# A Nanobody against a VapC Family Toxin, Substitution by Substitution

The target is a type II toxin-antitoxin system VapC family toxin from Pseudomonadota.

Target sequence: MEYAAISIINLTEVVTKLFDAGMSEEAIQKALIPLNLTIVPYDEKLVYETGRLRVSTRKQGLSLGDRACLATAKKYGASVLTADRVWLQVDIDVDIKCIR

Starting nanobody, numbered straight along the chain: QVQLVESGGRLVQTGGSLRLSCAASGDVSRITAMGWFRQAPGKEREFVAAIEWREGSTYYADSVAGRFTISRDNAKNTVALQMNSLKPEDTAIYYCAAMVLLRHAKLDLYWGQGTQVTVSS

Co-folded model of the target and the binder:
């Protein structure tokens, strides 16, 4: 719980791939239980941050889903993502460096 | 990018045993879980077993619990599925899957190409 946070937009992408692989909704729900994911909701503040990131990440060509995940990580890094602090801090640092 | 290669699928008799292996290569430093799914002809793909990377917790579908065991091999990016007391209904293509945390704090799912397991009566 405290270490595997996921943006609801990212979860949508994962679920999409599982449907594409031929799983039923019930099977998908059962398959996700072991991951023990904490779903981060997508509120209006994240909408604007996701849009804002289009300008700063234009050269990297990040998709809507990529920018939503990055916005979620930047906004909630200390409160949600620091339960998995080591791996998430390294990822955030690398992403920040790439954006710069 | 992560590449997954399954091995070990073959024909076995009812009541027999078989061990599948899956090796992950590429950018594997951020694997968060690996597991096995299976798909029989004309059926939906279904979850079989998974192991999450942080604490090593294992999970199994009800249909295989007590018969199958997932484990990490000596190589930290390799998982194995020990299948005992095999039944004809276990006949399927078995797919390895990995959940990977990408650099944008994004989880992504990778599939292997599958290995055929056939259990004869």
């Amino acid at each position: 719980m405290e270490y595997a946070a996921i943006s609801i937009i990212n979860l949508t992408e994962v679920v999409t791939k599982l449907f594409d692989a031929g799983m039923s909704e019930e099977a998908i729900q059962k398959a996700l239980i072991p991951l023990n994911l904490t779903i981060v909701p997508y509120d209006e503040k994240l909408v604007y941050e996701t849009g804002r990131l289009r300008v700063s990440t234009r050269k990297q060509g990040l998709s809507l889903g990529d920018r939503a995940c990055l916005a979620t990580a930047k906004k909630y890094g200390a409160s949600v993502l620091t339960a998995d602090r080591v791996w998430l801090q390294v990822d955030i640092d690398v992403d920040i460096k790439c954006i710069r | 990018q992560v590449q997954l290669v399954e091995s070990g699928g073959r024909l076995v008799q009812t009541g027999g045993s078989l061990r599948l292996s899956c090796a992950a290569s590429g950018d594997v430093s951020r694997i968060t879980a690996m597991g096995w799914f299976r798909q029989a002809p004309g059926k939906e793909r279904e979850f079989v077993a998974a192991i999450e990377w942080r604490e090593g917790s294992t999970y199994y579908a009800d249909s295989v619990a007590g018969r199958f065991t997932i484990s990490r091999d000596n190589a930290k990016n390799t998982v194995a599925l020990q299948m005992n007391s095999l039944k004809p209904e276990d006949t399927a293509i078995y797919y390895c899957a990995a959940m990977v945390l990408l650099r944008h704090a994004k989880l992504d799912l990778y599939w292997g190409q599958g290995t055929q397991v056939t259990v004869s009566s």

Every structure and outcome here is a model's computed opinion of the interface, not a laboratory measurement.

## Tyr59 to Leu with Leu107 to Tyr

Each round changes the best design so far, called the reference; for now, that is the starting nanobody. Its Tyr59, in CDR2, packs against the target's Pro34. Its Leu107, in CDR3, packs on the target's Ile6, and its backbone hydrogen-bonds to Asn10. Had the designers chosen Tyr59 to Leu and Leu107 to Tyr, would the binder be predicted to hold the target more firmly?

No, less firmly, by a plain margin, so the reference stands. The model cannot place either new side chain reliably, so the contacts offer no explanation.

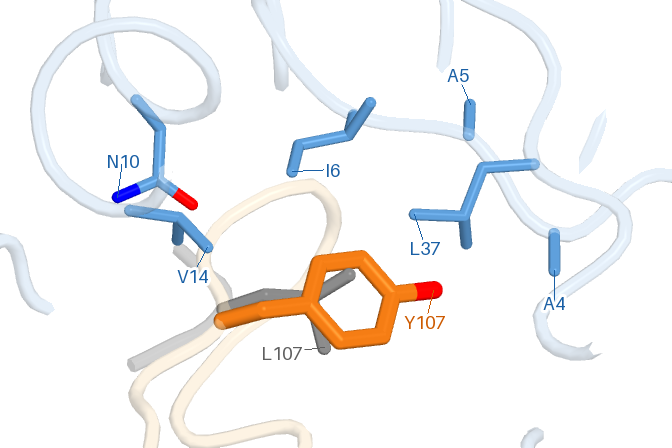
Leu107 to Tyr, with the old side chain in gray, the new one in orange and target residues including Ile6, Asn10 and Leu37 in blue. These views use one predicted model apiece and draw its polar contacts as dashes; the text follows the consensus of the predictions, so the two can differ.

## Met34 to Val with Met99 to Leu

Met34, in CDR1, has no steady contact with the target. Met99, in CDR3, only grazes the target's Val14 and Leu35. Is the variant carrying both substitutions a stronger or weaker predicted binder than the reference?

Neither; it is about on par, and the reference stays. Leu99 now packs on the target's Leu35, while Val34 still touches nothing steadily. The pose shifts, and Lys106 of the binder loses its salt bridge to the target's Glu13. Both swaps trade one nonpolar side chain for another, which may be why little changes.

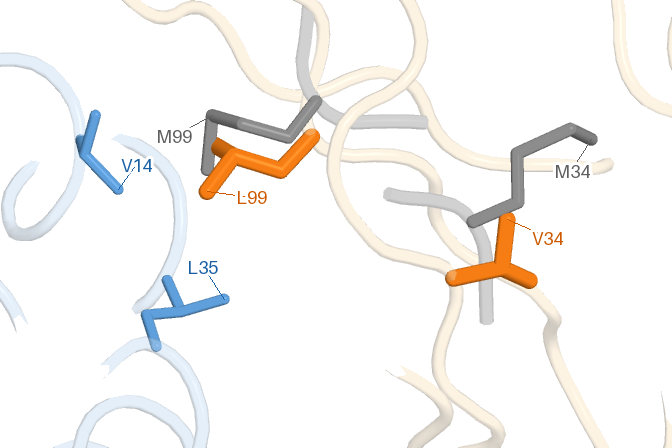
Met99 to Leu and Met34 to Val, with the target's Val14 and Leu35.

## Thr32 to Leu with Leu107 to Tyr

Thr32, in CDR1, makes no steady contact with the target. Leu107 is again the residue on the target's Ile6 and Asn10. I would appreciate knowing whether this pair tends to improve or spoil predicted binding.

It tends to improve it, plainly. Leu32 packs on the target's Ala4 and Leu35, a nonpolar match that probably helps. Tyr107 keeps both contacts of the old Leu. Since Tyr107 also appeared in the weaker first round, the gain belongs to the pair, not to either change alone. Leu32 and Tyr107 both carry forward in the new reference.

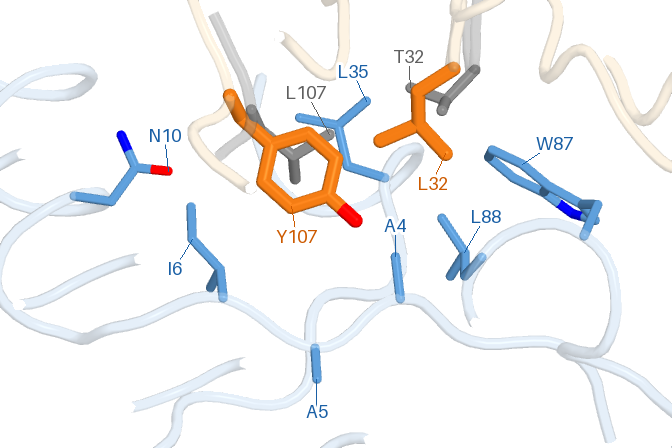
Leu107 to Tyr and Thr32 to Leu, with target residues including Ala4, Ile6, Asn10 and Leu35.

## Ala33 to Ile with Arg103 to Val

Ala33, in CDR1, brushes the target's Leu35. Arg103, in CDR3, brushes Asp95 and Cys98. Should this pair be avoided?

Yes; predicted binding drops sharply, and the reference is kept. Neither new side chain has a trustworthy position. One possible reason is that Ile, much bulkier than Ala, crowds the contact region, but the round does not separate the two changes.

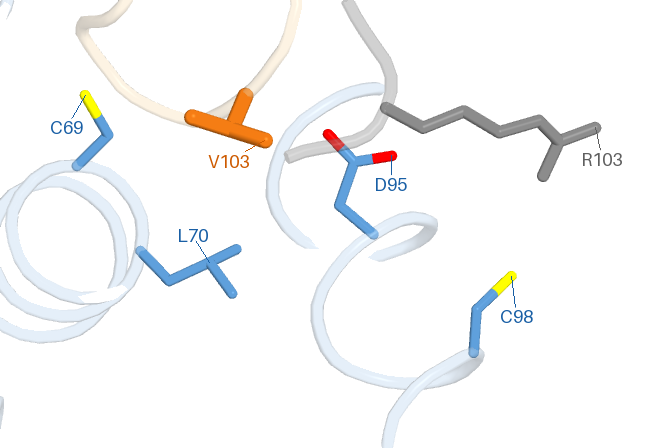
Arg103 to Val, with the variant laid onto the earlier design's pose and the target's Cys69, Leu70, Asp95 and Cys98 drawn.

## Glu52 to His with Arg103 to Val

Glu52, in CDR2, grazes the target's Pro34, and Arg103 has the same light touch on Asp95 and Cys98. Should I prioritize this pair when choosing which binders to make?

No particular reason; predicted binding is about unchanged, and the reference stays. The His52 side chain hydrogen-bonds to the backbone of the target's Pro34 and packs on Leu35. Val103 packs on Cys69, Val80 and Leu81. As the pose shifts, the binder's Arg30 loses its salt bridge to the target's Asp91, so gains and losses may offset each other. Val103 is evidently tolerable in this company, which makes Ile33 the likelier culprit in the previous round.

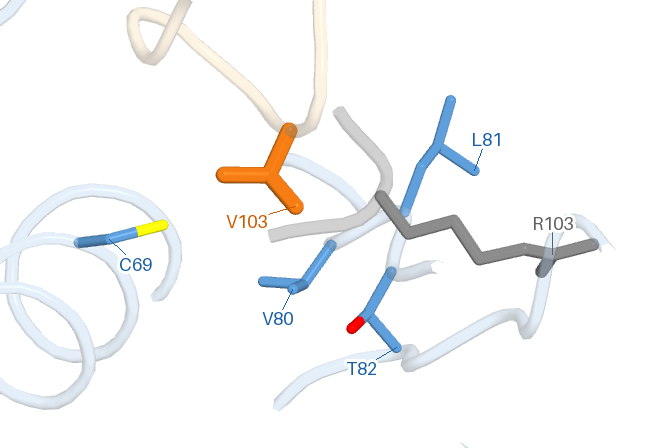
Arg103 to Val, with the old binder laid onto the new pose and the target's Cys69, Val80, Leu81 and Thr82 drawn.

## Tyr59 to Asp with Lys106 to Leu

Tyr59 packs on the target's Pro34. Lys106, in CDR3, forms salt bridges with the target's Glu13 and Asp66 and packs on Cys69. How would changing both alter the predicted interaction?

It would weaken it greatly, and the reference remains. The new side chains cannot be placed with any confidence. A likely reason is that Leu106 carries no charge to pair with the two target acids. Asp59 puts a charge where the neighbor is nonpolar, so it may share the blame.

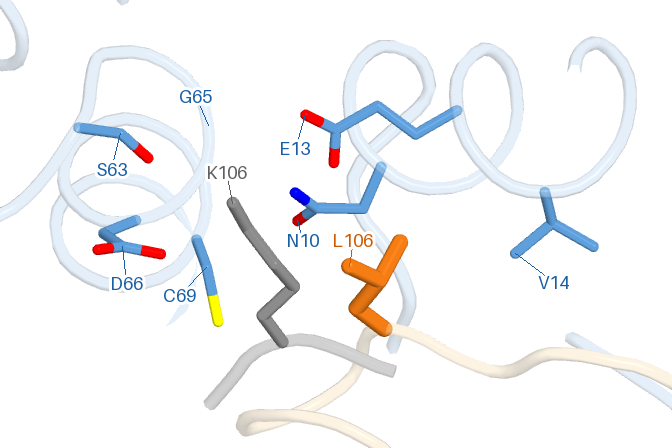
Lys106 to Leu, with target residues including Glu13, Asp66 and Cys69.

## His104 to Gly with Tyr107 to Leu

His104, in CDR3, packs on the target's Leu62 and Leu70, and its backbone hydrogen-bonds to Asp95. Tyr107 sits on Ile6 and bonds to Asn10 through its backbone. Had the designers chosen Gly104 and Leu107, would the binder be expected to grip more firmly?

No, plainly less firmly; the reference holds its place. The pose shifts, and Gly104 now makes a backbone-to-backbone hydrogen bond with the target's Leu81. Leu107 packs on Ile6, Val14 and Leu37 and keeps the Asn10 bond. Losing the aromatic ring may matter, but these contacts do not settle it.

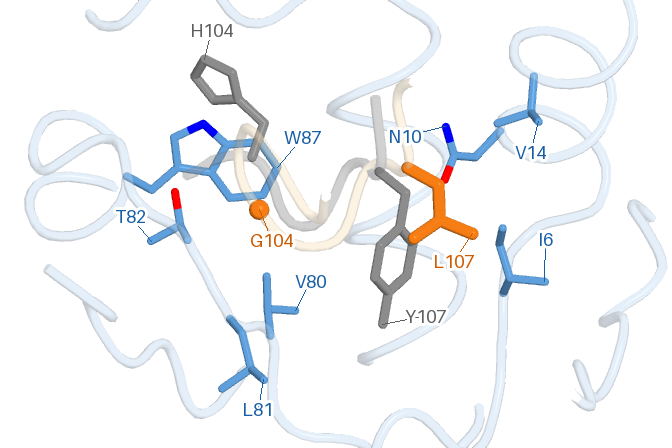
Tyr107 to Leu and His104 to Gly, with target residues including Ile6, Asn10, Leu37's neighbor Val14, and Leu81.

## Lys106 to Leu with Asp108 to Tyr

Lys106 pairs with the target's Glu13 and Asp66. Nearby in CDR3, Asp108 forms a salt bridge with the target's Lys17. Is the double variant a stronger or weaker predicted binder than the reference?

Weaker, by a large margin, so nothing carries forward. No dependable contacts can be read for either new residue. Both substitutions remove a charge that faces an opposite charge on the target, a plausible reason for the fall.

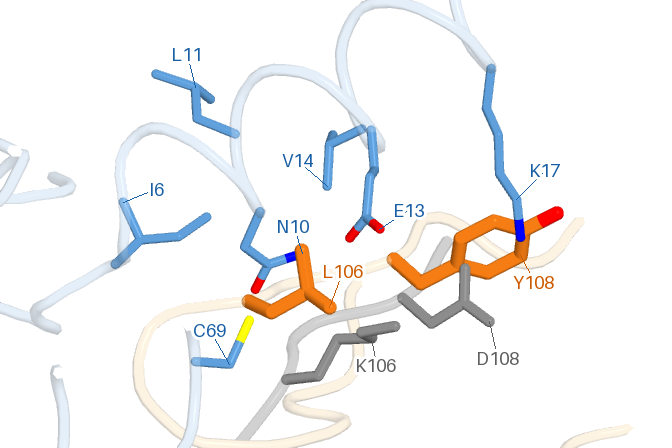
Lys106 to Leu and Asp108 to Tyr, with the variant laid onto the earlier design's pose and target residues including Glu13, Lys17 and Cys69.

## Tyr59 to Met with Asp108 to Tyr

Tyr59 is still on the target's Pro34, and Asp108 still pairs with Lys17. I would like to know whether this pair tends to improve or spoil predicted binding.

It tends to spoil it, badly, and the reference stays. The model is unsure where both side chains go. Met is nonpolar and could in principle suit Pro34, so the lost charge pairing with Lys17 is the easier explanation, though the round cannot prove it.

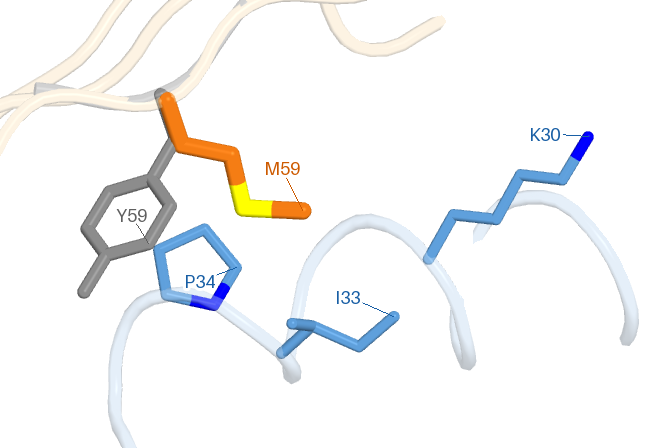
Tyr59 to Met, with the variant laid onto the earlier design's pose and the target's Lys30, Ile33 and Pro34 drawn.

## Arg103 to Val with Tyr107 to Leu

Arg103 barely meets the target's Asp95 and Cys98, while Tyr107 packs on Ile6 and holds Asn10 through its backbone. Should this pair be avoided?

Yes; predicted binding drops plainly, and the reference is unchanged. Neither replacement settles into a reliable position. Val103 was tolerated alongside His52, so suspicion leans toward Leu107, without proof.

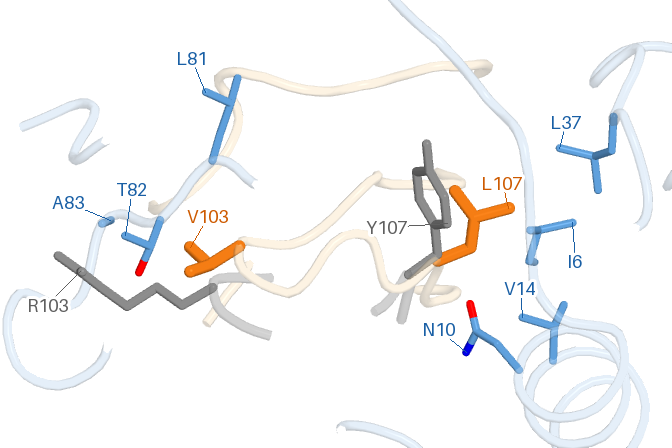
Tyr107 to Leu and Arg103 to Val, with target residues including Ile6, Asn10, Leu37 and Leu81.

## Tyr59 to Arg with Arg103 to Lys

Here the Tyr on the target's Pro34 becomes Arg, and the Arg grazing Asp95 and Cys98 becomes Lys. Should I prioritize this pair?

No particular reason; predicted binding is about the same, and the reference stays. Arg59 packs on the target's Ile33 and Pro34, perhaps through the nonpolar part of its long side chain. Lys103 only skims Asp91. Arg30's salt bridge to Asp91 disappears, yet the outcome hardly moves, so that bridge does not seem decisive.

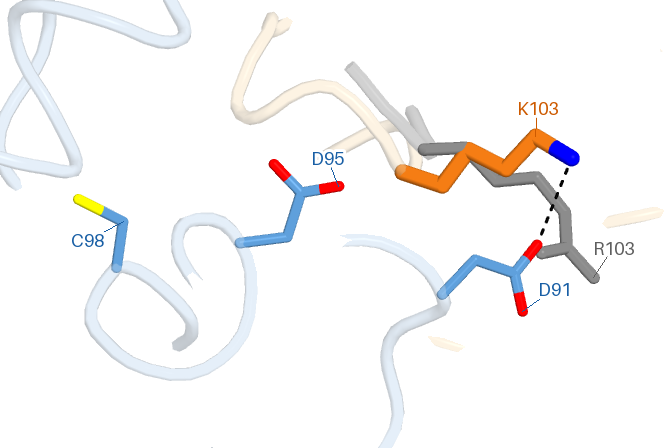
Arg103 to Lys, with the target's Asp91, Asp95 and Cys98.

## Leu101 to Asp with Leu102 to Val

Leu101, in CDR3, lightly touches the target's Leu88. Its neighbor Leu102 has no steady contact. How would this pair change the predicted interaction?

It would weaken it plainly; the reference stands. Neither new residue makes a steady contact. A likely reason is that Asp101 brings a charge near a nonpolar part of the target. His104's backbone bond to Asp95 is also lost.

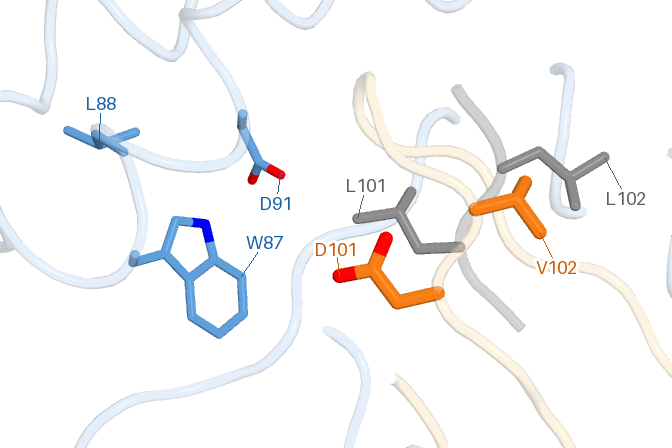
Leu101 to Asp and Leu102 to Val, with the target's Trp87, Leu88 and Asp91.

## Arg103 to Pro with Tyr107 to Leu

Arg103 has its slight touch on the target's Asp95 and Cys98, and Tyr107 its packing on Ile6 and backbone bond to Asn10. Had the designers chosen Pro103 and Leu107, would a firmer hold be predicted?

No, a plainly looser one, and the reference remains. The pose shifts. Pro103 gains packing on the target's Thr82 and Trp87, and Leu107 packs on Ile6 and Leu37 with the Asn10 bond intact. These contacts look respectable and do not explain the loss.

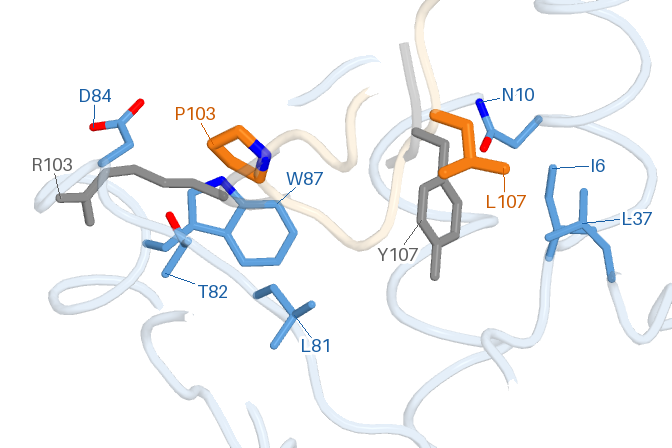
Tyr107 to Leu and Arg103 to Pro, with target residues including Ile6, Leu37, Thr82 and Trp87.

## Leu101 to Tyr with Tyr107 to Leu

Leu101 skims the target's Leu88; Tyr107 is on Ile6 and Asn10 as before. Is this variant a stronger or weaker predicted binder than the reference?

Weaker, plainly, so the reference is retained. The Tyr101 side chain does hydrogen-bond to the backbone of the target's Tyr3 and Ala5, and Leu107 again packs on Ile6 and Leu37. Yet the pose shifts, and Leu32 of the binder leaves the target's Ala4. New hydrogen bonds alone evidently do not guarantee a better prediction.

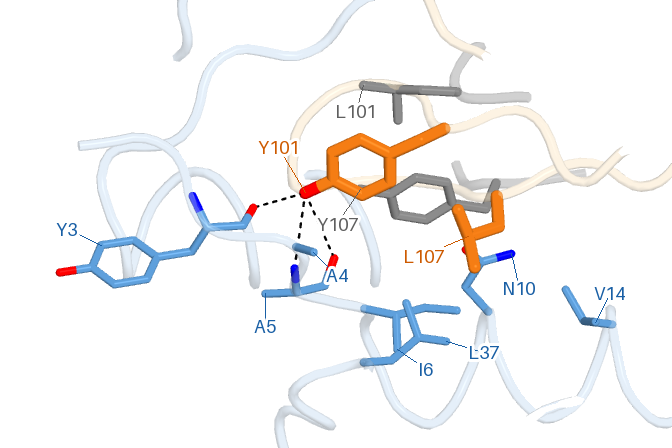
Tyr107 to Leu and Leu101 to Tyr, with target residues including Tyr3, Ala5, Ile6 and Leu37.

## Glu52 to Gln with Tyr107 to Leu

Glu52 grazes the target's Pro34, and Tyr107 keeps its place on Ile6 and Asn10. Does this pair tend to improve or spoil predicted binding?

It tends to spoil it, plainly; the reference stays. The Gln52 side chain hydrogen-bonds to the backbone of the target's Pro34 and packs there. Leu107 packs on Ile6, Val14 and Leu37. The contacts give no clear reason, but Leu107 has now accompanied several different partners, always with a weaker result.

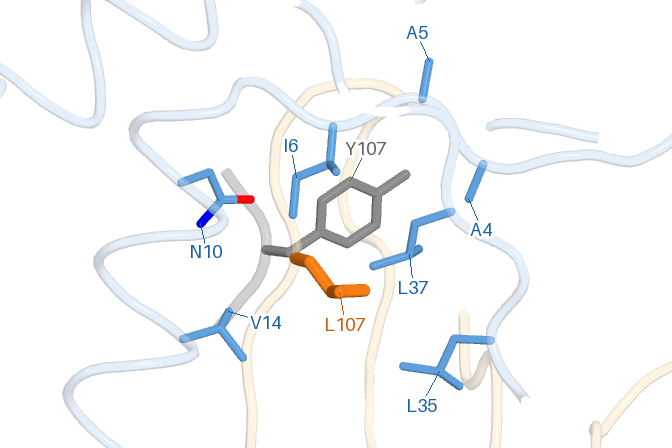
Tyr107 to Leu, with target residues including Ile6, Asn10, Val14 and Leu37.

## Arg54 to Lys with Tyr107 to Gln

Arg54, in CDR2, forms a salt bridge with the target's Glu2. Tyr107 packs on Ile6 and bonds to Asn10 through its backbone. Should this pair be avoided?

Yes; predicted binding falls plainly, and the reference is kept. Neither new side chain is placed reliably. Lys54 keeps the positive charge, so the loss of Tyr107's aromatic ring may be the larger change.

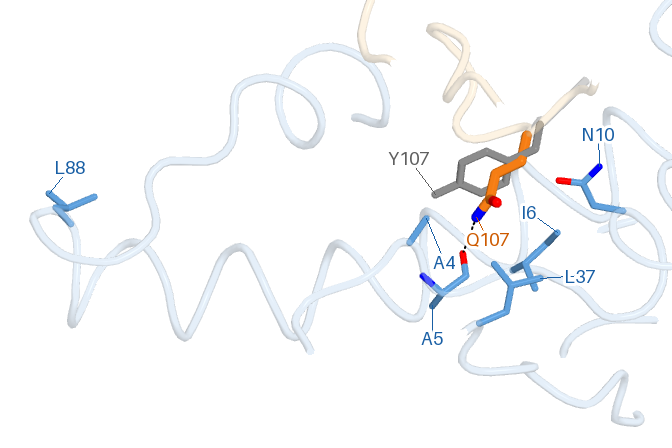
Tyr107 to Gln, with target residues including Ile6, Asn10, Leu37 and Leu88.

## Tyr59 to Leu with His104 to Gly

Tyr59 packs on the target's Pro34. His104 packs on Leu62 and Leu70, with a backbone bond to Asp95. Should I prioritize this pair?

Yes, prioritize it; predicted binding rises by a large margin. Leu59 packs on the target's Ile33 and Pro34, a nonpolar match that probably helps. Gly104's backbone now hydrogen-bonds to Thr82 and Asp84. The pose shifts, bringing the binder's Ser29 into a hydrogen bond with the target's Arg100. Each substitution sat in a weaker pair earlier, so context matters and neither earns sole credit. Leu59 and Gly104 join Leu32 and Tyr107 in the new reference.

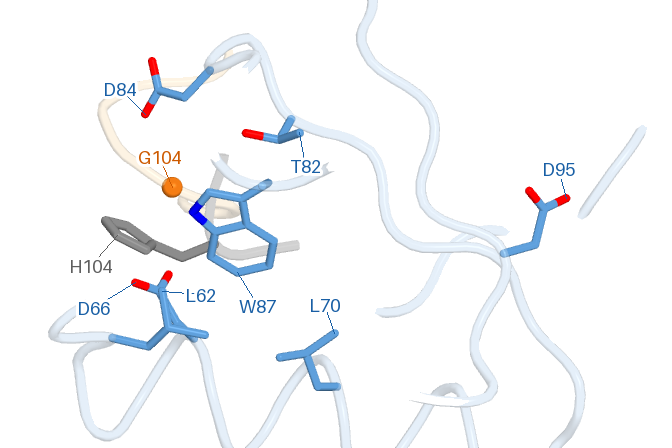
His104 to Gly, with target residues including Leu62, Leu70, Thr82, Asp84 and Asp95.

## Ile31 to Tyr with Leu59 to Val

Ile31, in CDR1, grazes the target's Ile99, and Leu59 packs on Ile33 and Pro34. How would this pair change the predicted interaction?

It would weaken it greatly; the reference stays. Val59 reaches Pro34 but no longer Ile33, perhaps because it is smaller than Leu. Tyr31 finds no steady contact. Ser29's bond to the target's Arg100 and Arg30's salt bridge to Asp84 are lost too.

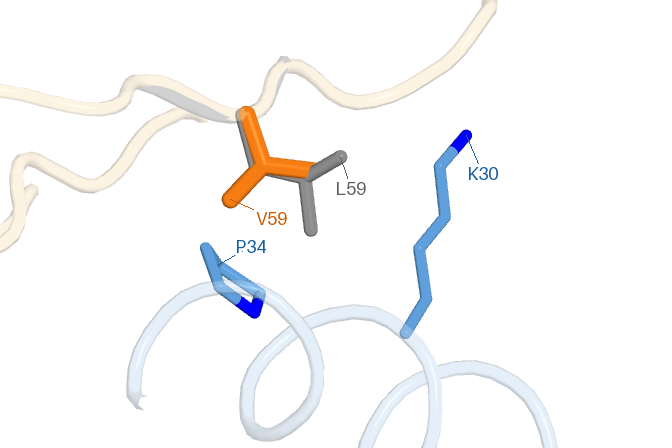
Leu59 to Val, with the old binder laid onto the new pose and the target's Lys30 and Pro34 drawn.

## Ser57 to Asp with Leu59 to Phe

Ser57, in CDR2, lightly touches the target's Met1, and Leu59 packs on Ile33 and Pro34. Had the designers chosen Asp57 and Phe59, would the binder be predicted to hold on more firmly?

No, far less firmly, and the reference is unchanged. Phe59 keeps Pro34 but loses Ile33, perhaps because its bulky ring fits less well than Leu. Asp57 has no steady contact. The pose shifts, and Ser29 again loses the target's Arg100.

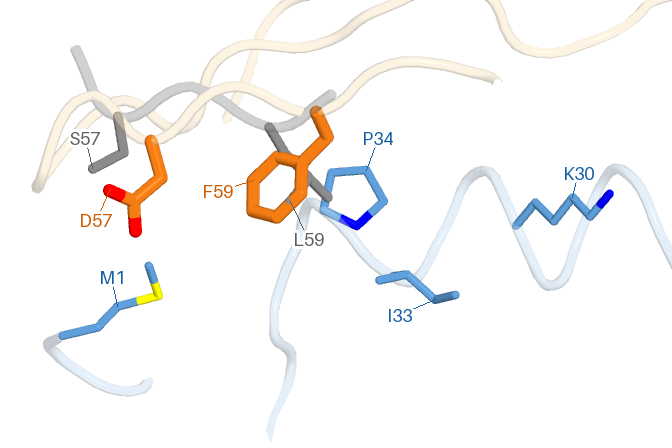
Leu59 to Phe and Ser57 to Asp, with the target's Met1, Lys30, Ile33 and Pro34.

## The best design

The overall best carries Leu32, Leu59, Gly104 and Tyr107, and is predicted to bind far better than the starting nanobody.

Best design: QVQLVESGGRLVQTGGSLRLSCAASGDVSRILAMGWFRQAPGKEREFVAAIEWREGSTLYADSVAGRFTISRDNAKNTVALQMNSLKPEDTAIYYCAAMVLLRGAKYDLYWGQGTQVTVSS

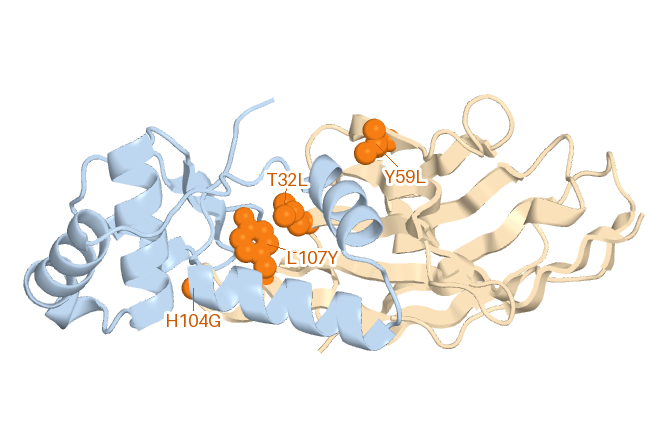
The whole final complex, with the target in pale blue, the binder in pale orange and the side chains that differ from the start as orange spheres.

## What this target wants from a binder

The predictions favor a nonpolar CDR2 contact on the target's Ile33 and Pro34. Leu59 serves best in the final setting; Val and Phe each came with a large loss, though always beside another change. Arg was tolerated in the earlier setting, while Asp fared badly in a pair.

In CDR3, they favor Tyr at 107, near the target's Ile6, Leu37 and Asn10. Leu and Gln there never helped the improved reference, but neither was tried alone. Gly104 suits the final pose, where its backbone meets Thr82 and Asp84, yet it did not rescue a design with Leu107.

Charge matters as well. Asp108 is best kept opposite the target's Lys17: both pairs that replaced it with Tyr were far weaker. Keeping Lys106 is also prudent, since both pairs with Leu there failed badly, although the final pose lists no steady contact for it. Position 103 is more forgiving, with Val and Lys each tolerated in some company.

Elsewhere, Arg45 and Trp111 of the framework pack on the target's Ala21 throughout the starting and final poses. They were never varied, so their value is read from contacts alone. The broadest lesson is to judge substitutions in context, because an added contact does not by itself predict a better binder.